# Designing a minibinder against an aminoglycoside acetyltransferase

The starting design is a 63-residue minibinder that rests two helices and an N-terminal loop against its target, an aminoglycoside N6'-acetyltransferase from Alcanivorax. All structures and binding effects here are computed by a model rather than measured.

Target: MTLVAESGSLGFAPLTEEDLPALHRWLAQPHVVQWWGPPRSLEETLRDYNPASRCAGGPAYFLIELDGQAMGFIQRYAPVEHHHEGWWQQIQDPGVRGVDVFLARPEWLGRGLGTRVLRSFSALLFRDPAVTAVIADPAPDNLCAVRCFIRAGFLGRRIVVTPDGPALLMELTRSNWGD

Starting binder: MNNRRQEKYTAEEIAEELKEAIQGLSDDEEDIRLRELLLLLVRQLFEGYELPGYEEIIARIYQ

Predicted starting complex, target first:
Amino acid sequence: MTLVAESGSLGFAPLTEEDLPALHRWLAQPHVVQWWGPPRSLEETLRDYNPASRCAGGPAYFLIELDGQAMGFIQRYAPVEHHHEGWWQQIQDPGVRGVDVFLARPEWLGRGLGTRVLRSFSALLFRDPAVTAVIADPAPDNLCAVRCFIRAGFLGRRIVVTPDGPALLMELTRSNWGD
Amino acid sequence: MNNRRQEKYTAEEIAEELKEAIQGLSDDEEDIRLRELLLLLVRQLFEGYELPGYEEIIARIYQ
Repeated sequence: MTLVAESGSLGFAPLTEEDLPALHRWLAQPHVVQWWGPPRSLEETLRDYNPASRCAGGPAYFLIELDGQAMGFIQRYAPVEHHHEGWWQQIQDPGVRGVDVFLARPEWLGRGLGTRVLRSFSALLFRDPAVTAVIADPAPDNLCAVRCFIRAGFLGRRIVVTPDGPALLMELTRSNWGD
Repeated sequence: MNNRRQEKYTAEEIAEELKEAIQGLSDDEEDIRLRELLLLLVRQLFEGYELPGYEEIIARIYQ
């Protein structure tokens, strides 16, 4: 049982090379695989998430920490930088940031922890005045994630077509964040 | 955006999952808001993918 979703200090530490074996193990868990796809080899994880090999314009990766304990993964990206990959053709605002998140343990799902993570991470993103909105693209039938985003203040906008199939565009604008 | 997601669901399968989710919702205020969103998504799936049977699935939701 989650003791108290409000307790503990959340942090977001930039992902390091030392973290990649743990990330690899997390990506292989069934509750992650269900929505993030089949697990990759460790070598593929090292290649795809290694801080030293990422270009400056790519996604930024973070560990989610609660009182220093790694508890999940969150990334941010700018949708306009991914048009050449077939993503987000309808989003032209360079101030938009996309996020993708999972918690490392299935028992943390549905207990308010994901909502805290999303609220805290969004607050960090909005400290940059250039950020106009935060978006996410959960599968429309991933109701655990959808509820989590709604509770964090995101609005469900519409189903969009992505390279991975249908997704629900969920959005938290700066103005709605201030509410 | 997760370029690593490889499992796909058809629009029909997503609509069926949403129907079942709607039928399982409570009368709590949070679930009322979620129901409204899910009903909107079902409509969007049927319109956007030109699926037949929208009226049938809506009727089944209210059974």

The binder's loop reaches the target's Trp35, Trp36, Tyr77 and Trp87. Helix 1 covers target Pro140, Asp141 and Leu143, while helix 2 runs from target Arg147 and Arg151 to Ile159 and Pro166.

## The N-terminal loop

Problem: What does Glu7→Leu do in the binder's loop?

Solution: The variant scores below the starting design. Glu7 has no lasting contact with the target, yet with leucine the model cannot place the binder reliably. The contacts do not explain why.

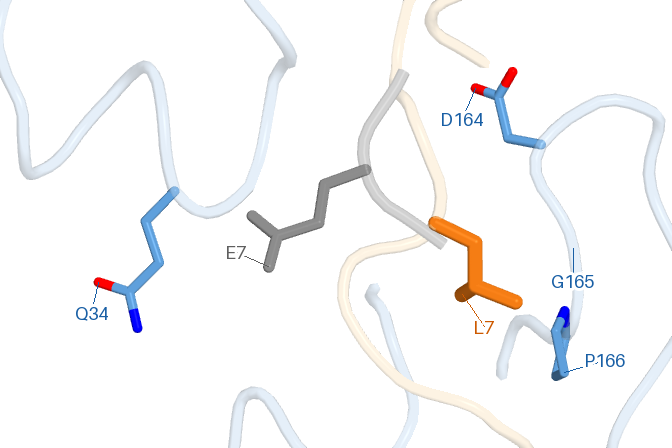
Glu7→Leu, with the old side chain gray, the new one orange, and target Gln34, Asp164, Gly165 and Pro166 blue. The close-ups each come from a single predicted structure, whose polar contacts are dashed; the description keeps to bonds found in a majority of the models.

Problem: How does Arg4→Glu fare together with Glu7→Thr?

Solution: This pair scores below the start. Arg4 lies against the like-charged target Arg40, so glutamate might seem a natural partner, but the binder's placement becomes uncertain. Either mutation could be responsible.

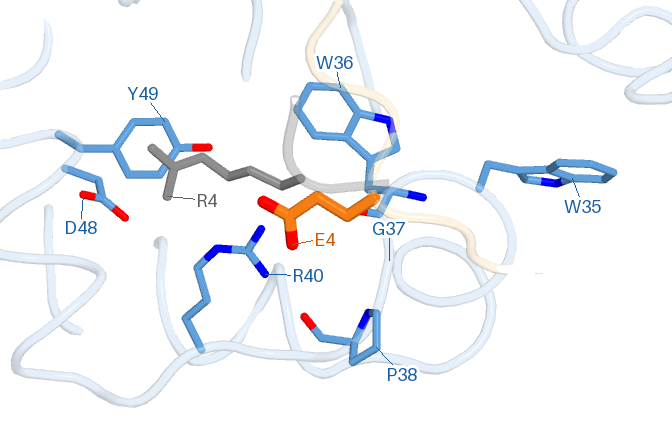
Arg4→Glu, overlaid on the earlier pose, with target Trp36, Pro38 and Arg40.

Problem: What follows from Tyr9→Lys?

Solution: It scores above the start and becomes the best design so far. Tyrosine only grazes target Trp35, Asp141 and Pro166, whereas lysine forms a salt bridge with Asp141. That charge pairing probably accounts for the gain.

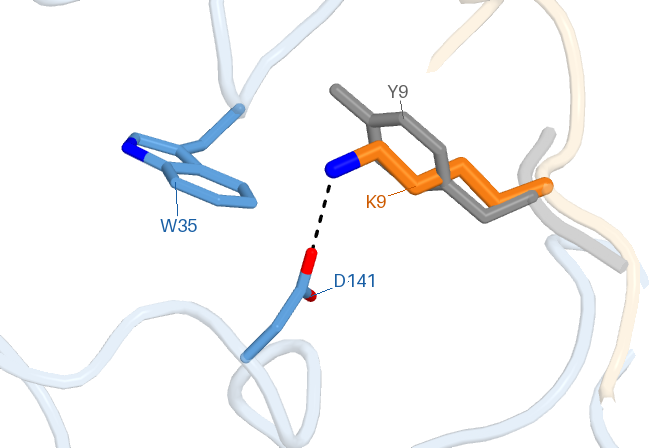
Tyr9→Lys with target Trp35 and Asp141.

## The loop and the two helices

Problem: What happens with Asn2→Ile in the loop and Gly48→Ile in helix 2?

Solution: The variant scores far above the best design so far, and both mutations are kept. Position 2 leaves target Trp36 for Pro59, Tyr77, His82 and Trp87, while binder Met1 moves onto Trp36. Ile48 reaches target Ile159, where glycine made no steady contact. Added hydrophobic packing at either site could explain the result.

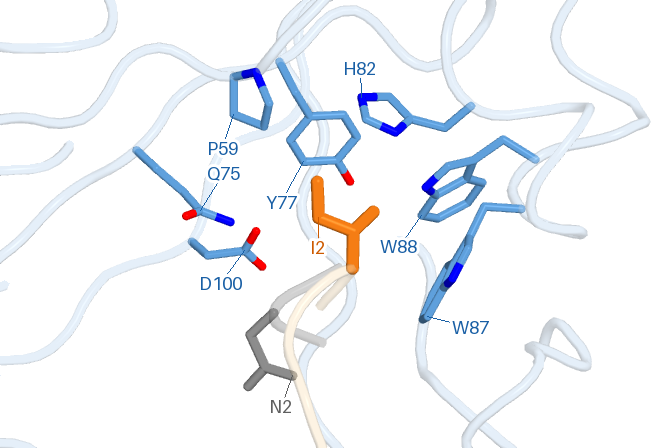
Asn2→Ile with target Pro59, Tyr77, His82 and Trp87.

Problem: How do the loop mutations Arg5→Trp and Leu25→His perform?

Solution: Together they score far below the best design so far. Arg5 had a salt bridge to target Glu44, while tryptophan merely brushes Pro38. Position 25 stays marginal to target Arg147 either way, so the lost bridge is the likelier cause, though it is not isolated.

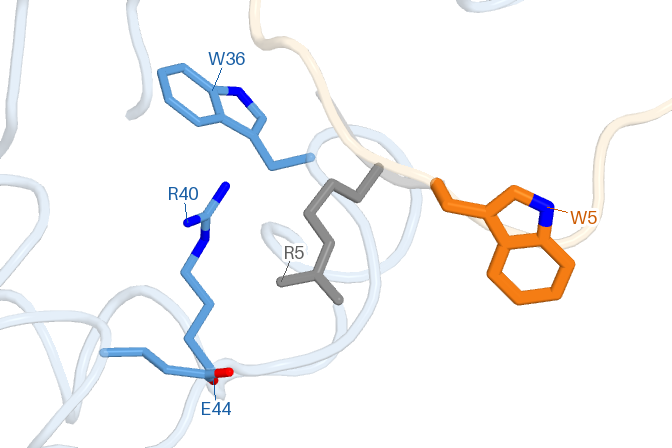
Arg5→Trp with target Trp36, Arg40 and Glu44.

Problem: What is the effect of Leu37→Gln in helix 2?

Solution: It scores below the best design so far. Leucine rests on target Gly156; glutamine meets Ile150 instead, and the binder shifts. Glycine leaves a strand's backbone exposed, and a nonpolar side chain may cover it better than an amide.

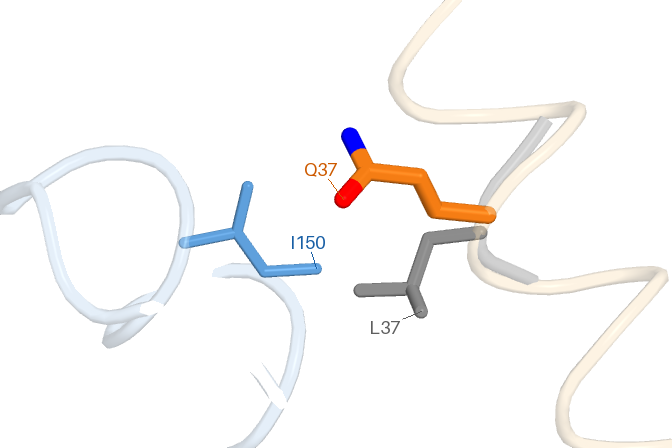
Leu37→Gln with target Ile150, the old binder overlaid on the new pose.

Problem: What comes of restoring position 2 through Ile2→Asn while adding Gln6→Gly?

Solution: The result scores above the best design so far and replaces it. Asn2 returns to target Trp36 and hydrogen-bonds through its backbone to Asp164, while binder Met1 regains target Tyr77, His82 and Trp87. Gly6 gives up glutamine's contact with target Trp35, but its flexibility may help the loop settle. Neither mutation can be credited alone.

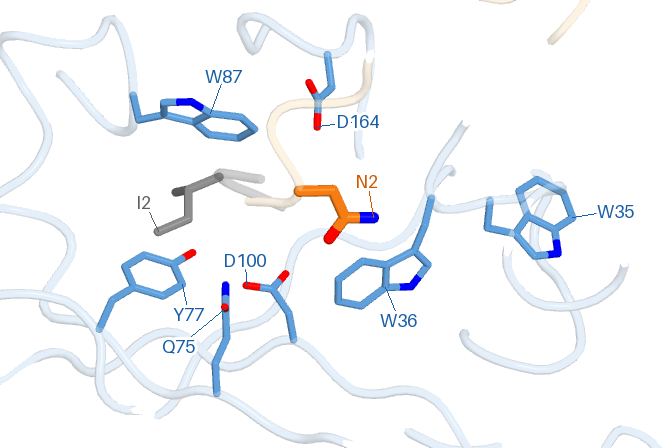
Ile2→Asn with target Trp36, Tyr77, Trp87 and Asp164.

Problem: How does the charge reversal Glu17→Arg in helix 1 turn out?

Solution: The variant scores below the best design so far. Arginine turns a like-charge encounter with target Asp141 into a salt bridge, so the local contacts do not explain the drop. Losses in the loop may matter more, including the bonds from binder Asn2 to target Asp164 and binder Arg4 to target Gln34.

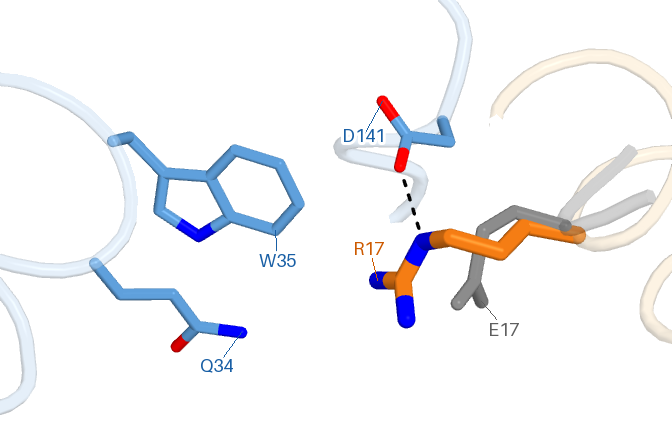
Glu17→Arg with target Gln34, Trp35 and Asp141.

## Helix 2 along the target's strands

Problem: What does Leu45→Val do?

Solution: Valine scores far below the leucine of the best design so far. Leucine spans target Ile159 and Pro166, but valine reaches only Ile159, and loop hydrogen bonds are also lost. Shorter reach and a lower helix preference are both plausible causes.

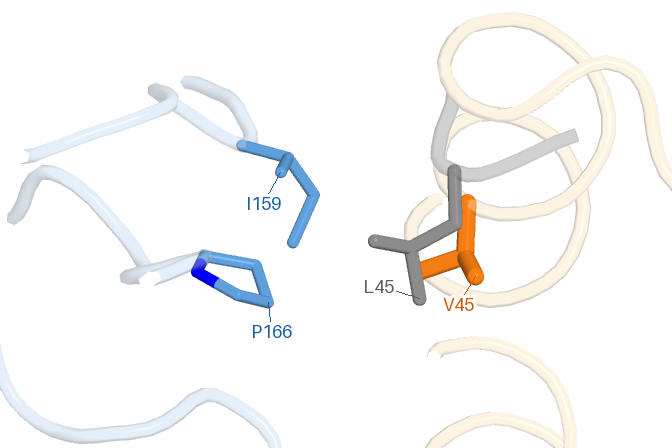
Leu45→Val with target Ile159 and Pro166.

Problem: What about Leu34→Lys with Leu45→Phe?

Solution: This combination scores far below the best design so far. No reliable binding arrangement emerges. Lysine would put a positive charge where Leu34 lies against target Arg147, and phenylalanine may fit poorly beside Ile159 and Pro166; this variant cannot separate the two.

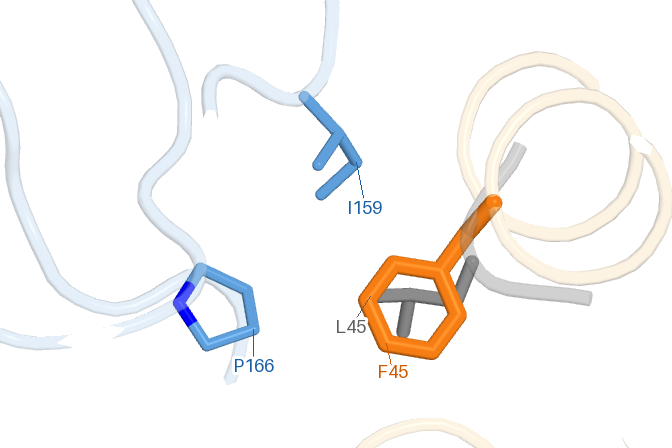
Leu45→Phe, superimposed on the earlier pose, with target Ile159 and Pro166.

## Polar contacts of the loop and helix 2

Problem: How does the binder respond to Arg4→Lys and Gln44→Glu?

Solution: It scores about level with the best design so far, which is retained. Lys4 keeps hydrogen bonds to the target's Trp35 backbone and Asp164, though not to Gln34. The binder's new Glu44 preserves glutamine's contacts with target Arg158 and Ile159.

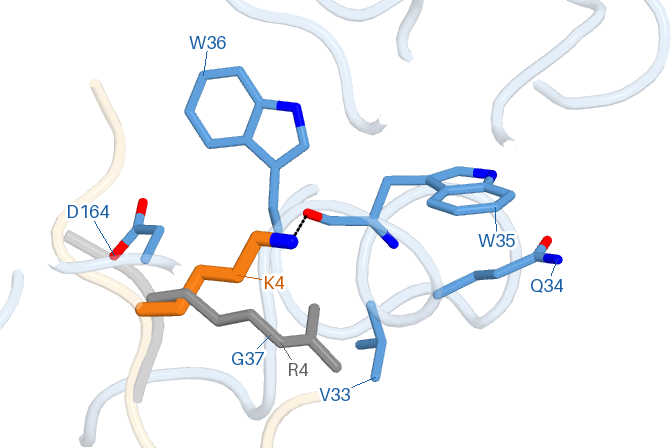
Arg4→Lys with target Gln34, Trp35, Trp36 and Asp164.

Problem: What results from Asn2→Lys with Asn3→Tyr?

Solution: The score is essentially unchanged, and neither is kept. Lys2 adds a salt bridge to target Asp100, and Tyr3 hydrogen-bonds to target Glu85 instead of Trp87. Both retain their backbone bonds to target Asp164, which may matter more than these side-chain differences.

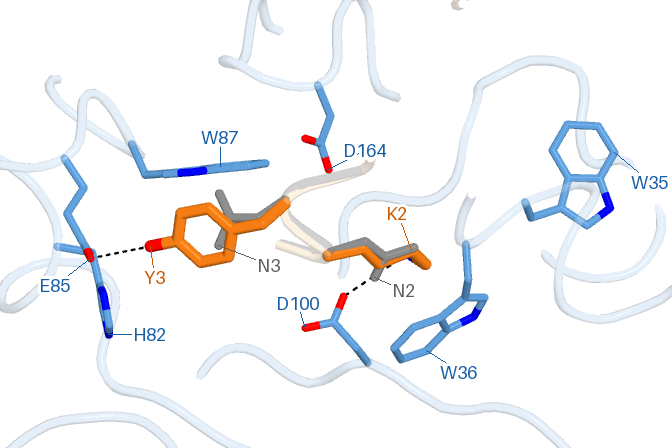
Asn2→Lys and Asn3→Tyr with target Glu85, Trp87, Asp100 and Asp164.

Problem: What does Gln44→Glu do alone?

Solution: It roughly ties with the best design so far and is not adopted. Either side chain lies against target Arg158 and Ile159 and hydrogen-bonds to the Ile159 backbone. The added charge brings no evident benefit, despite the neighbouring arginine.

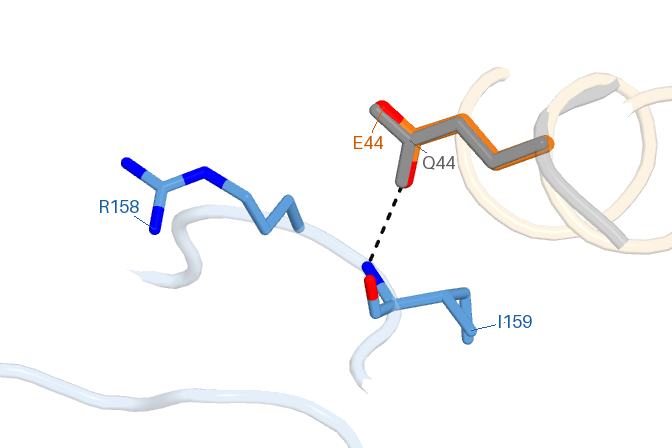
Gln44→Glu with target Arg158 and Ile159.

## The helical face and its charged edges

Problem: Where does Glu17→Tyr with Tyr49→Ile rank?

Solution: The pair scores far below the best design so far. Tyr17 keeps contact with target Asp141 and adds Leu143, but Ile49 loses the ring's packing against target Val161 and Pro166. Loop hydrogen bonds also disappear. Uncovering that nonpolar patch is a plausible cause, although Tyr17 may contribute.

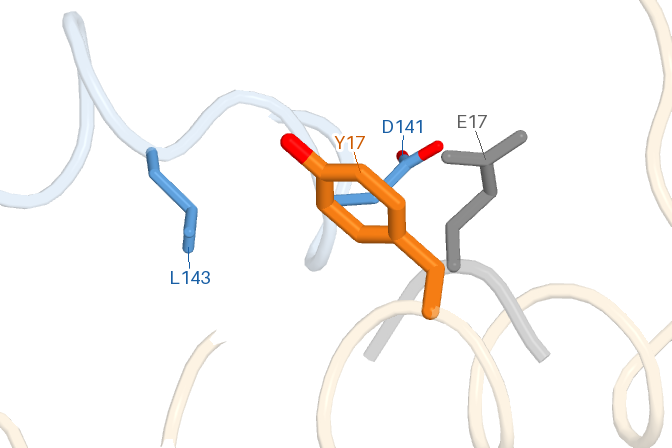
Glu17→Tyr with target Asp141 and Leu143.

Problem: What happens when Leu18→Phe accompanies Glu30→Lys?

Solution: The score falls far below that of the best design so far, and the model cannot settle on a placement. Glu30 forms salt bridges with target Arg147 and Arg151, which would be expected to repel lysine. Phenylalanine might also crowd Leu18's site on target Pro140 and Asp141.

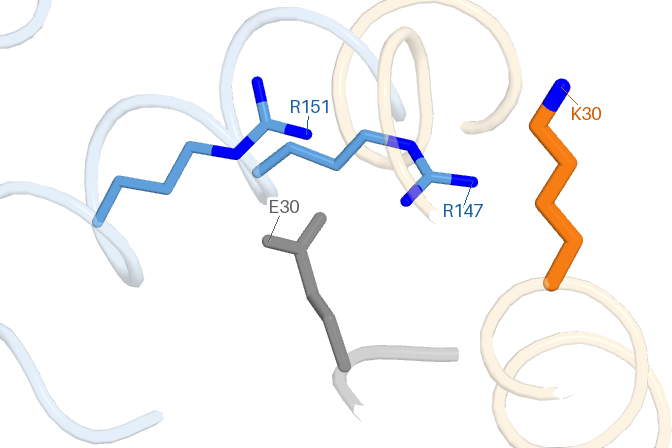
Glu30→Lys, overlaid on the earlier pose, with target Arg147 and Arg151.

Problem: How does Leu45→Phe fare by itself?

Solution: It scores far below the best design so far. The ring still touches target Ile159 and Pro166, but binder Ile14 loses target Pro140 and binder Arg4 loses its bond to target Gln34. Extra bulk may disturb the seating elsewhere. Since this mutation suffices for a large drop, the cost of Lys34 in the earlier pair remains unknown.

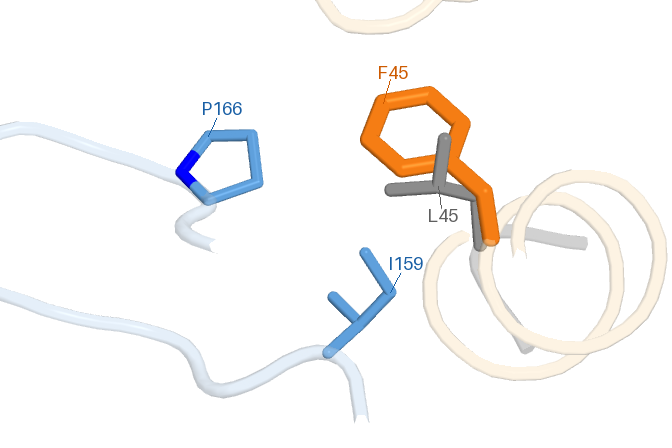
Leu45→Phe with target Ile159 and Pro166.

Problem: What is the outcome of Arg5→Tyr with Glu30→Gln?

Solution: This variant scores below the best design so far. Tyr5 hydrogen-bonds to target Arg40 but forfeits the salt bridge to target Glu44. Gln30 loses the bridges to target Arg147 and Arg151, only skimming the latter. Lost charge pairing at either site could be responsible.

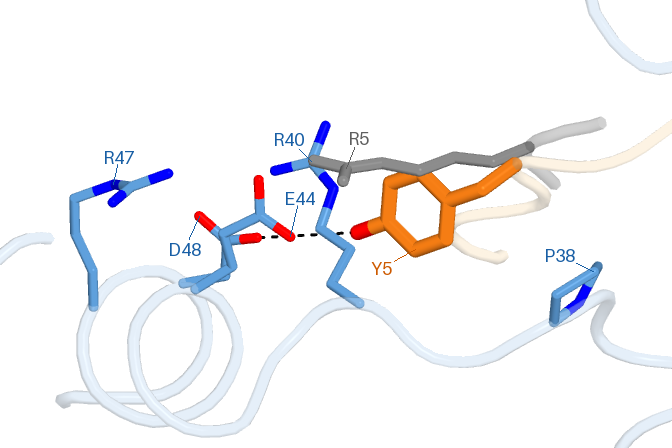
Arg5→Tyr with target Pro38, Arg40 and Glu44.

## The whole interface

The best design overall carries Gln6→Gly, Tyr9→Lys and Gly48→Ile. It scores far above the start, and its interface is predicted with confidence.

Final binder: MNNRRGEKKTAEEIAEELKEAIQGLSDDEEDIRLRELLLLLVRQLFEIYELPGYEEIIARIYQ

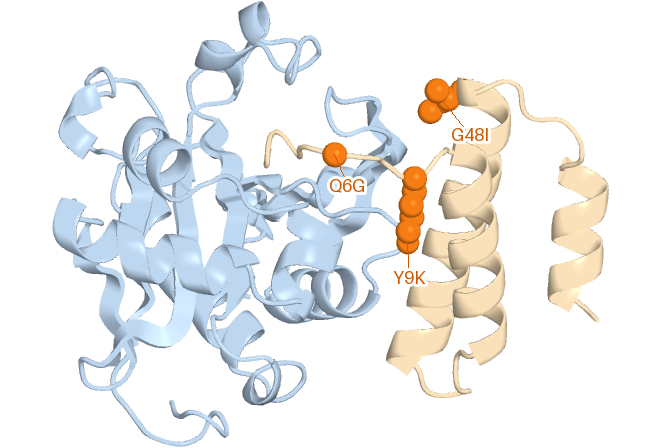
The final complex, with the target pale blue, the binder pale orange, and side chains that differ from the start as orange spheres.

On the helices, the predictions favor a nonpolar face of the right size. Leu45 on target Ile159 and Pro166 is the clearest case, since both valine and phenylalanine score far below it. Leucine is also preferred to glutamine at position 37. Binder Ile14, Leu18, Leu34, Leu38, Leu41, Ile48 and Tyr49 extend this face, though none is tested alone.

Around it, the predictions favor Lys9 opposite target Asp141. Paired mutations also suggest keeping an acid at position 30 for target Arg147 and Arg151, and a base at position 5 for target Glu44. Binder position 44 accepts glutamine or glutamate.

In the loop, the favored arrangement places Met1 among target Tyr77, His82 and Trp87, with the backbone of binder residues 2 to 4 bonded to target Asp164. Some side-chain changes there are tolerated. The changes to avoid are resizing Leu45, replacing Glu7 with leucine, and putting arginine at position 17, where a new salt bridge comes with lost loop contacts and weaker predicted binding.